# Engineering a nanobody against a T9SS type A sorting domain-containing protein

The target is a bacterial T9SS type A sorting domain-containing protein.

Target sequence: NDKESRLSVYPSFVDHEVNIKGIPQTDSPTKIYIFNSSGEVLYIKEVYDNKQITVDCSGFNAGVYFVKVVSGNISMSERFIKK

Starting nanobody, numbered sequentially rather than by an antibody scheme: EVQLVESGGGLVQPGGSLRLSCAASGFTSDISVMYWVRQAPGKGLEWVATILFDGSDKYYVDSVKGRFTISRDNAKKSLYLQMNSLRAEDTAVYYCARVEMSALSSGERRALGIYRGQGTLVTVSS

This is the structural model for those sequences.
Amino acid sequence: NDKESRLSVYPSFVDHEVNIKGIPQTDSPTKIYIFNSSGEVLYIKEVYDNKQITVDCSGFNAGVYFVKVVSGNISMSERFIKK
Amino acid sequence: EVQLVESGGGLVQPGGSLRLSCAASGFTSDISVMYWVRQAPGKGLEWVATILFDGSDKYYVDSVKGRFTISRDNAKKSLYLQMNSLRAEDTAVYYCARVEMSALSSGERRALGIYRGQGTLVTVSS
């Protein structure tokens, strides 16, 4: 229980699509949020057994974005930059 | 046509409480993420709290956890922020904000529009 799971979000500088790997699989549905630095949530996805997803970010404004993954008691965050 | 109108701000002493309200009108869907942001004098916008469309998932910035509670009432088209144990650093204009989300049945939702109200001033001072 001391070992951190690691969320992988790539590439770090996104043109069109961001890939999210390392999504935990628990007994609970996993919720994936993408939000900007102003706290605006731009994307939500609920998954059950996916270890990775790809998100089309073509409509996102340039800036810093955060990916938050929540599953049961597990919460992980990473960031990327939209060009 | 669409509006977000905040109320409930005012002057309060440190340790006091305020309840902010936000009335939403002109929106045709309940599929939205609602949130509060604040702007302290001379500072940029800071995210405070977020609540998802069914009211079950709530998130807070660390500095307000345990003191602030976000809630919503979809029947009344209203968003609330209960602020307890207020501190001087909570002084800010508080804005109600809303992201309209797509109505997909696949568990995937995307922002369709982002809206923010005019703000209500909270001053915490002795």

All structures and binding outcomes here are computer predictions, not measurements.

## CDR3 and the target strand from Leu42 to Glu46

The first design changes binder Arg109 to Met. The arginine, in CDR3, shares a backbone hydrogen bond with target Ile44. The variant underperforms the starting nanobody in silico. Methionine keeps that bond and also lies against Ile44, so the contacts do not explain the setback.

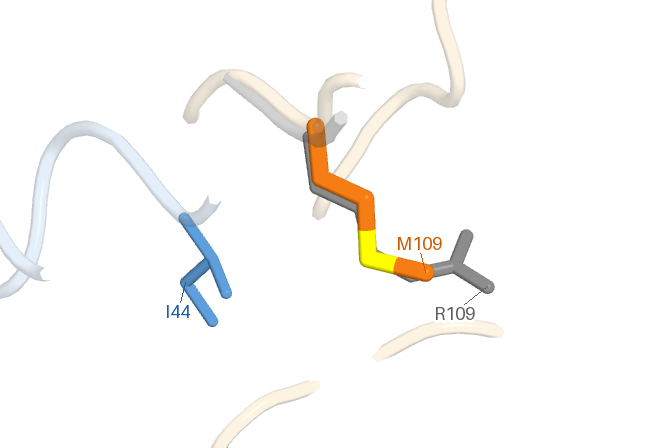
Arg109 to Met, with the old side chain in gray, the new one in orange and target Ile44 in blue. Here and below, any dashes link polar atoms that lie close in one sampled model; the description keeps to bonds found in a majority of the models.

Next door, binder Glu108 rests against target Tyr43 and hydrogen-bonds to it. Changing Glu108 to Ile puts the design behind the start in the prediction. Isoleucine has no reliable modelled position, but its side chain cannot accept a hydrogen bond, which may account for the loss.

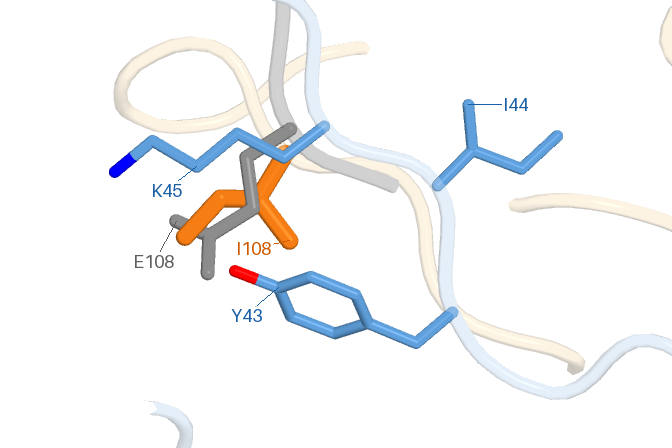
Glu108 to Ile, beside target Tyr43, Ile44 and Lys45.

Binder Met101 to Phe replaces a flexible CDR3 side chain that contacts target Ile44. This design comes out behind the start in the prediction. The ring's placement is uncertain; possibly the site suits a chain that can bend around Ile44 better than a rigid aromatic group.

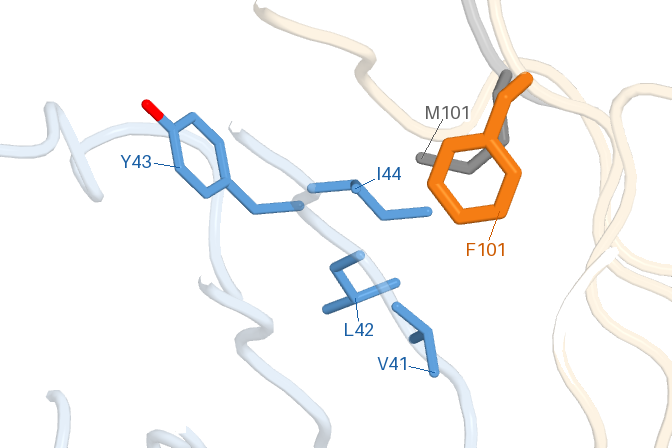
Met101 to Phe, with target residues Val41 through Ile44.

Binder Arg110 leans on target Tyr43 and hydrogen-bonds to the backbone of target Asp56. With Arg110 to Leu, the prediction is about level with the start. Leucine gives up the hydrogen bond but touches both Tyr43 and Phe60 of the target, while binder Glu108 gains contact with target Lys45. Added packing may offset the lost polar interaction. The start remains the running best.

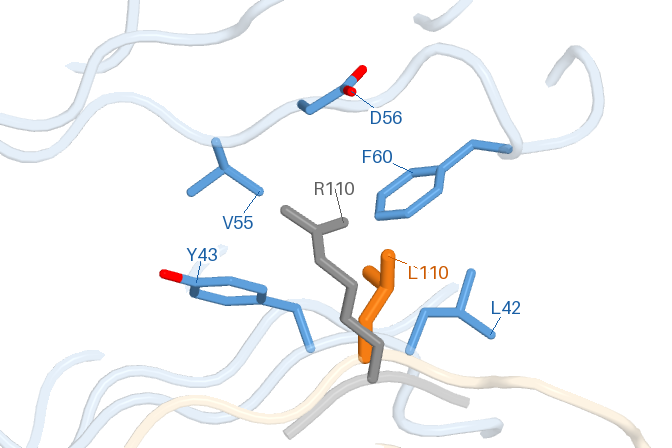
Arg110 to Leu, among target Tyr43, Asp56 and Phe60.

Binder Glu108 to Phe puts an aromatic ring in place of the glutamate that bonds to target Tyr43. In silico, it underperforms the start. Phenylalanine cannot be placed with confidence, but together with the isoleucine result, this suggests that nonpolar bulk is a poor replacement for the carboxylate.

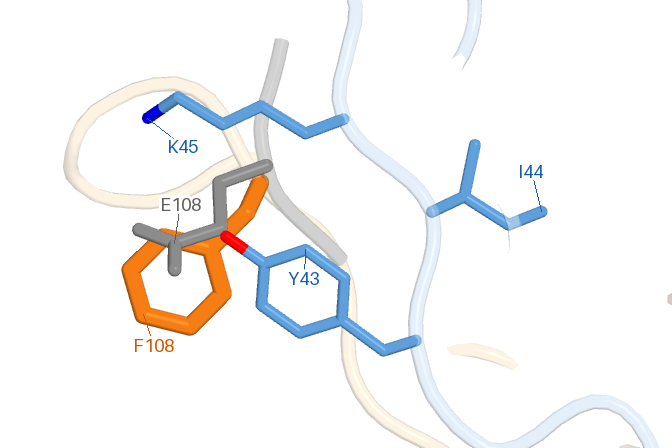
Glu108 to Phe, beside target Tyr43, Ile44 and Lys45.

Binder Ala111 touches target Leu42, and their backbones share a hydrogen bond. The substitution Ala111 to Pro outperforms the start in silico and gives a new running best. Proline still touches Leu42 but, lacking an amide hydrogen, loses the bond. Target Lys45 gains a hydrogen bond with the backbone of binder Ser106, plus packing and a salt bridge with binder Glu108. Farther away, binder Tyr59 loses its hold on target Tyr33. Proline restricts the backbone and may settle this version of CDR3 into a favorable shape.

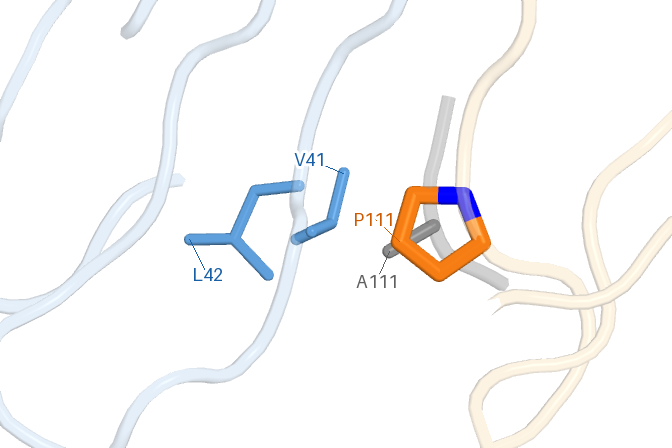
Ala111 to Pro, next to target Val41 and Leu42.

With Pro111 retained, the next design combines binder Glu100 to Asp and Arg109 to Tyr. Glu100 has no consistent target contact, while Arg109 now lies against target Ile44 as well as bonding to its backbone. The pair comes out ahead in the prediction, and both substitutions are carried forward. Tyr109 keeps both interactions with Ile44, and Asp100 still has no steady partner. Binder Tyr59 regains its packing and hydrogen bond with target Tyr33, while binder Ser106 loses its bond to target Lys45. An aromatic ring may cover Ile44 better, but neither substitution can be credited alone.

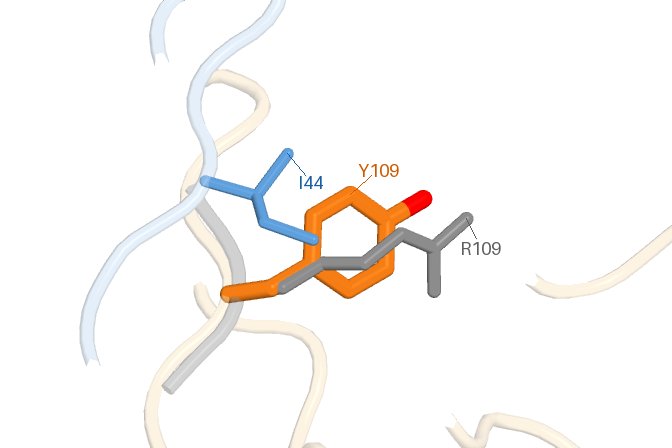
Arg109 to Tyr, against target Ile44.

Binder Pro111 to Ala then returns the original residue to the contact with target Leu42. The design neither gains nor loses appreciably in silico. Alanine restores the backbone hydrogen bond, while binder Arg110 stops packing against target Tyr43. Proline's advantage thus seems to depend on the surrounding loop sequence. The running best keeps Pro111.

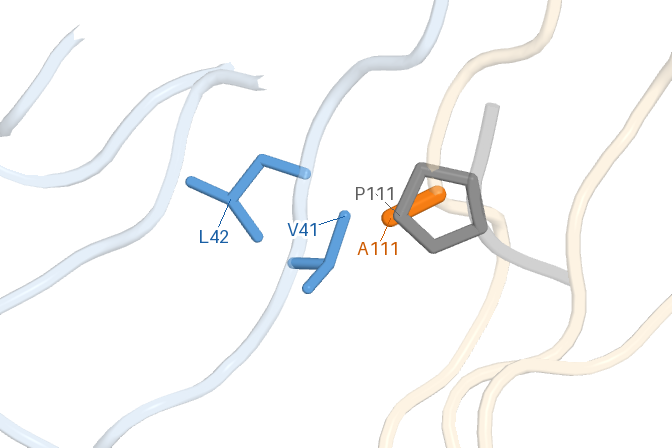
Pro111 to Ala, next to target Val41 and Leu42.

## CDR2 near target Lys31 and Tyr33

Binder Leu52 sits against Tyr33 on a target strand. Changing Leu52 to Phe leaves the prediction essentially where it was, so leucine stays. The ring keeps that contact and also reaches target Ile44, a reminder that touching more residues need not improve predicted binding.

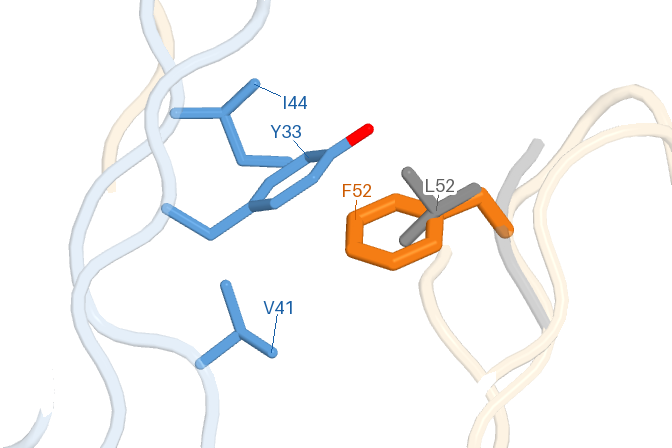
Leu52 to Phe, with target Tyr33, Val41 and Ile44.

Binder Ser56 to Arg alters a residue that only grazes target Lys31. The variant roughly matches the running best in silico and is not retained. Arginine brings a positive charge near the positive lysine, yet with little apparent cost, perhaps because both flexible side chains can turn toward solvent.

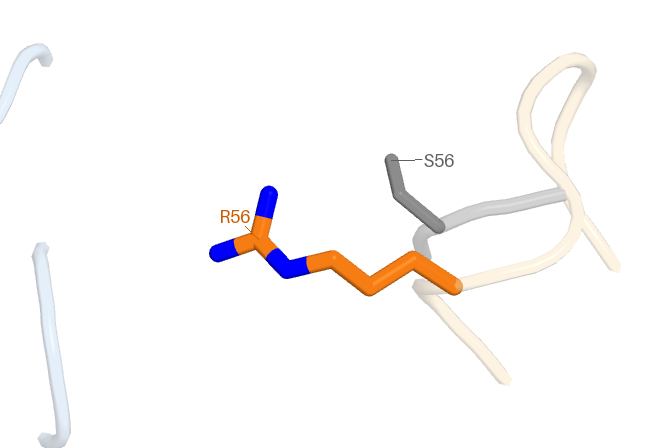
Ser56 to Arg, with no target residue near enough to be drawn.

## Around the target loop from Gly39 to Val41

In CDR3, binder Ile114 contacts target Glu40. The Ile114 to Phe design holds about even in the prediction. Phenylalanine touches target Leu42 as well as Glu40, but binder Val33 loses contact with target Val41, and the effects may cancel. Isoleucine remains in the running best.

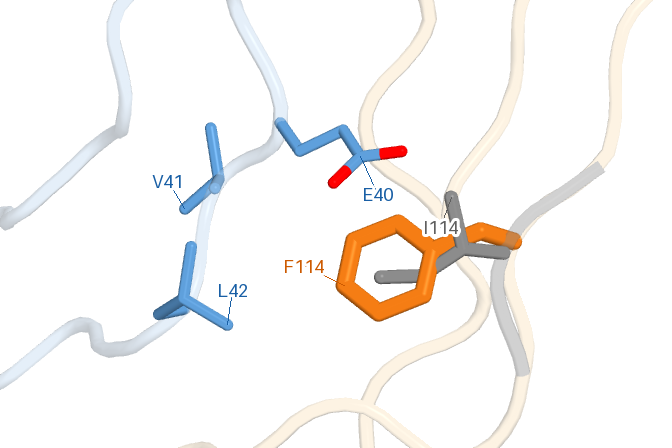
Ile114 to Phe, beside target Glu40, Val41 and Leu42.

Binder Val99 to Met lengthens a CDR3 side chain that just brushes target Glu40 and Val41. The design falls far behind the running best in the prediction. No dependable placement emerges for methionine. Valine may fill a tight space at the base of CDR3, where a longer chain would disturb the loop or crowd the target.

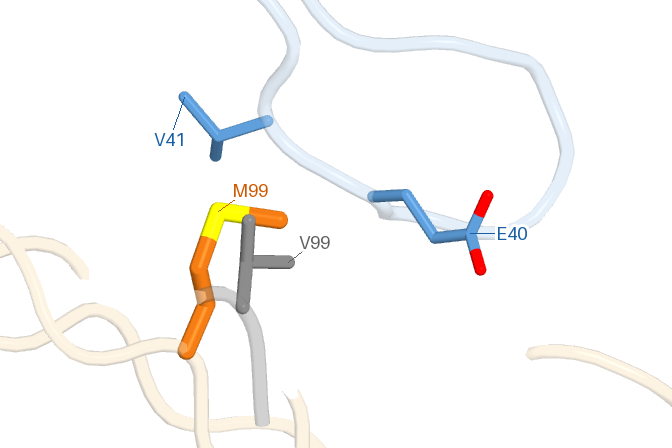
Val99 to Met, near target Glu40 and Val41.

Binder Val33, in CDR1, makes a nonpolar contact with target Val41. After the change of Val33 to Tyr, the nanobody underperforms by a wide margin in silico. The new geometry is uncertain, but a plausible reading is that tyrosine is too large for the gap that valine occupies.

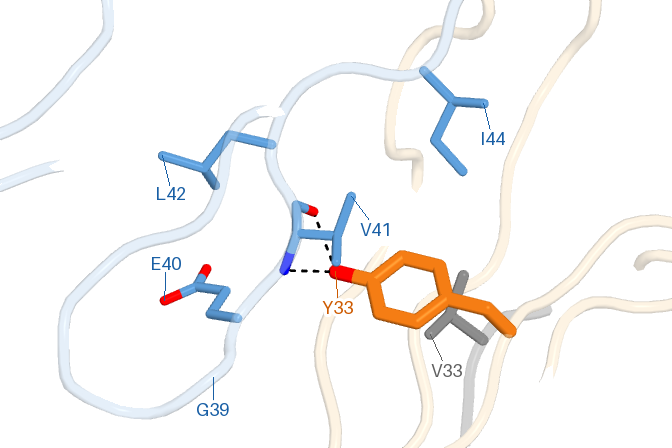
Binder Val33 to Tyr, with target Gly39 through Leu42 and Ile44.

Binder Tyr35 to Thr shortens a CDR1 residue that lies across target Gly39 and Glu40. This design comes out behind in the prediction. Threonine makes only faint contact with Gly39. Because glycine leaves the target backbone exposed, a broad ring probably covers this surface in a way that a short side chain cannot.

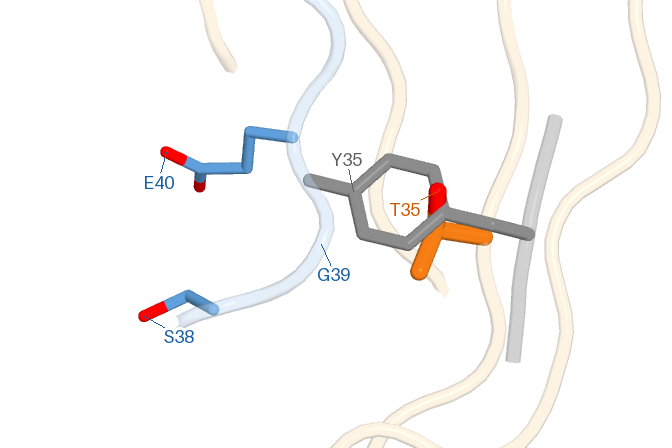
Tyr35 to Thr, beside target Ser38, Gly39 and Glu40.

The next design pairs binder Thr50 to Gln, in CDR2, with Ile114 to Glu. Thr50 scarcely reaches target Gly39, and Ile114 rests on target Glu40. In silico, the combination greatly underperforms the running best. Neither new residue has a trustworthy position. Glutamate may repel Glu40 and glutamine may crowd the target loop, but their effects cannot be separated.

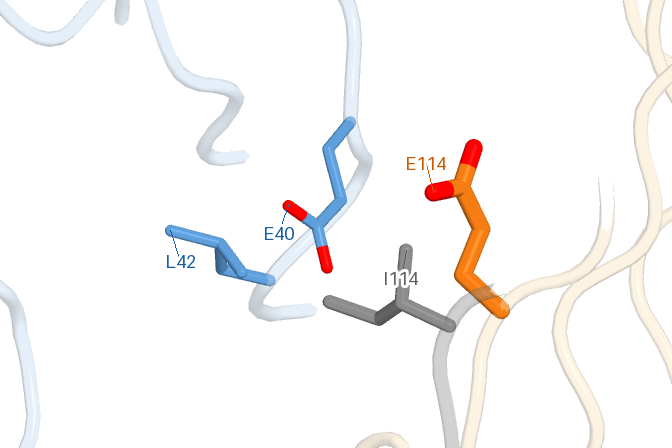
Ile114 to Glu, near target Glu40 and Leu42.

## Around target Ile44 and Lys45

Binder Tyr109 to Gly removes the ring from a residue that both packs against target Ile44 and bonds to its backbone. The prediction puts this design far behind. The backbone bond survives, and binder Leu104 now touches Ile44, but the ring's packing is gone. Since Asp100 is still present, the residue at 109 matters in its own right, probably through both packing and glycine's greater flexibility.

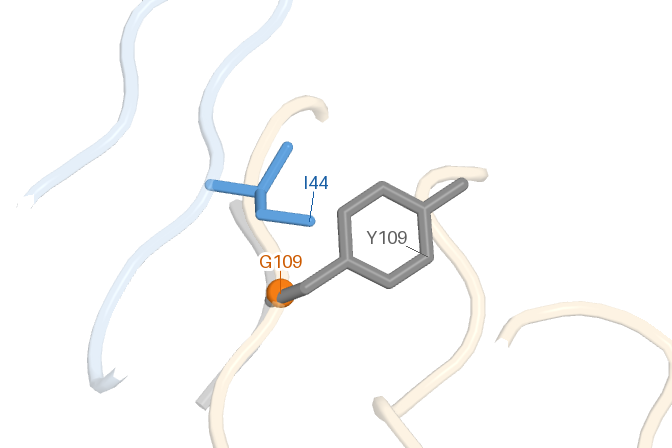
Tyr109 to Gly, beside target Ile44.

Binder Phe53 also contacts target Ile44, from CDR2. With Phe53 to Trp, the design outperforms the running best in silico and takes its place. Tryptophan keeps the Ile44 contact, and the gains appear elsewhere. Binder framework residue Trp47 meets target Phe35 and forms a backbone hydrogen bond with target Ser37, while binder Leu52 reaches target Lys31. Binder Tyr59 loses its hydrogen bond to target Tyr33. The larger ring may subtly shift how the nanobody sits.

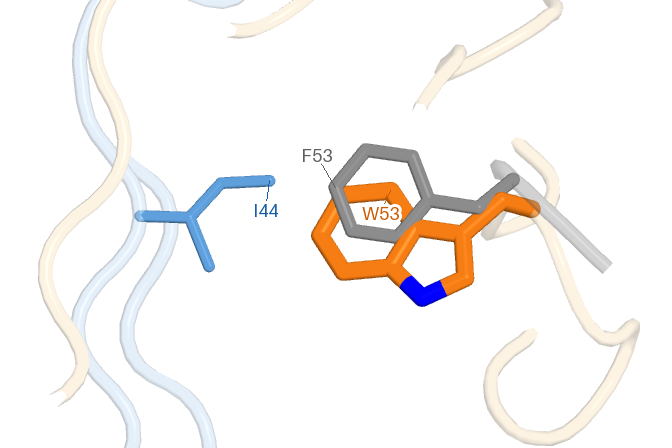
Phe53 to Trp, against target Ile44.

In this running best, the backbone of binder Ser106 again hydrogen-bonds to target Lys45. Changing Ser106 to Gly makes little difference to the prediction, and serine is kept. The bond persists, presumably because it needs no side chain at 106. A new hydrogen bond between binder Tyr109 and target Glu46 brings no evident net benefit.

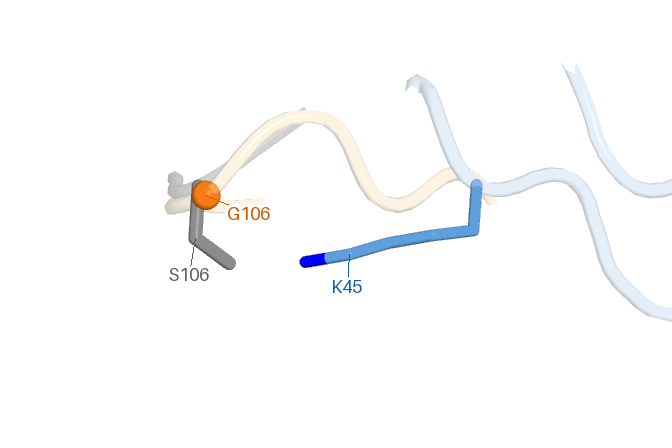
Ser106 to Gly, near target Lys45.

## Target aromatics facing CDR2 and CDR3

Binder Tyr59 to Val and Glu108 to Asn are made together. Tyr59 lies against target Tyr33, Phe35 and Lys68, while Glu108 hydrogen-bonds to target Tyr43 and packs against it and Lys45. The design comes out far behind in the prediction. Neither replacement is placed reliably. Both are shorter and may fail to reach their partners, although each one's share of the loss is unknown.

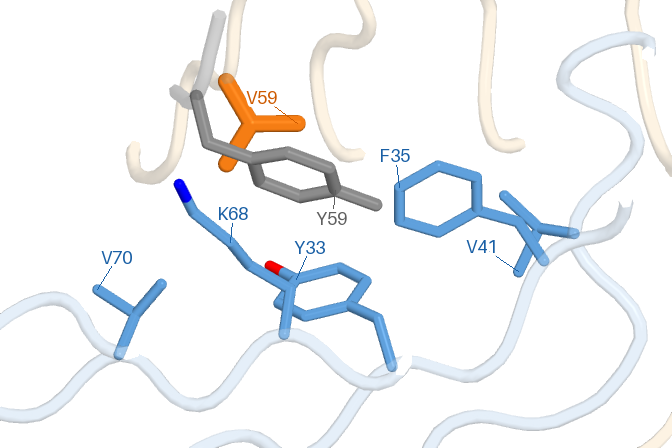
Tyr59 to Val, among target Tyr33, Phe35 and Lys68.

## The interface as a whole

The overall best design carries Phe53 to Trp, Glu100 to Asp, Arg109 to Tyr and Ala111 to Pro. It far outperforms the starting nanobody in silico, and its interface is modelled with confidence.

Final sequence: EVQLVESGGGLVQPGGSLRLSCAASGFTSDISVMYWVRQAPGKGLEWVATILWDGSDKYYVDSVKGRFTISRDNAKKSLYLQMNSLRAEDTAVYYCARVDMSALSSGEYRPLGIYRGQGTLVTVSS

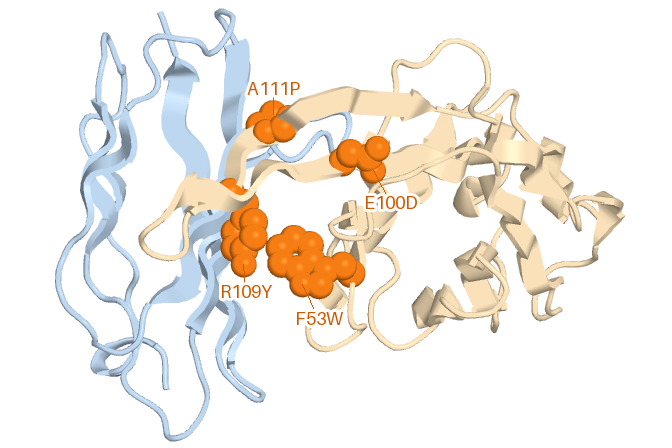
The final complex, with the target in pale blue, the binder in pale orange and side chains that differ from the start as orange spheres.

The predictions favor a CDR3 that runs along the target strand from Leu42 to Glu46, with backbone hydrogen bonds from binder Gly107 and Tyr109. Around target Ile44, they favor large aromatics at binder positions 53 and 109 (the latter tested alongside Asp100) and flexible methionine at 101. Facing target Tyr43, binder Glu108 is preferred to nonpolar replacements.

At the target loop from Gly39 to Val41, the favored binder has a broad Tyr35 ring, compact valines at 33 and 99, and a nonpolar residue at 114. Binder Tyr59 covers target Tyr33 and Phe35, and binder Asp57, never varied, forms a modelled salt bridge with target Lys31. Binder positions 52, 56, 106, 110 and 111 tolerate the alternatives tried.

The predictions argue against adding bulk at binder positions 33 or 99 and against removing the rings at 35 or 109. They also disfavor shortening 59 and 108 together, or combining glutamine at 50 with an acidic residue at 114, beside target Glu40.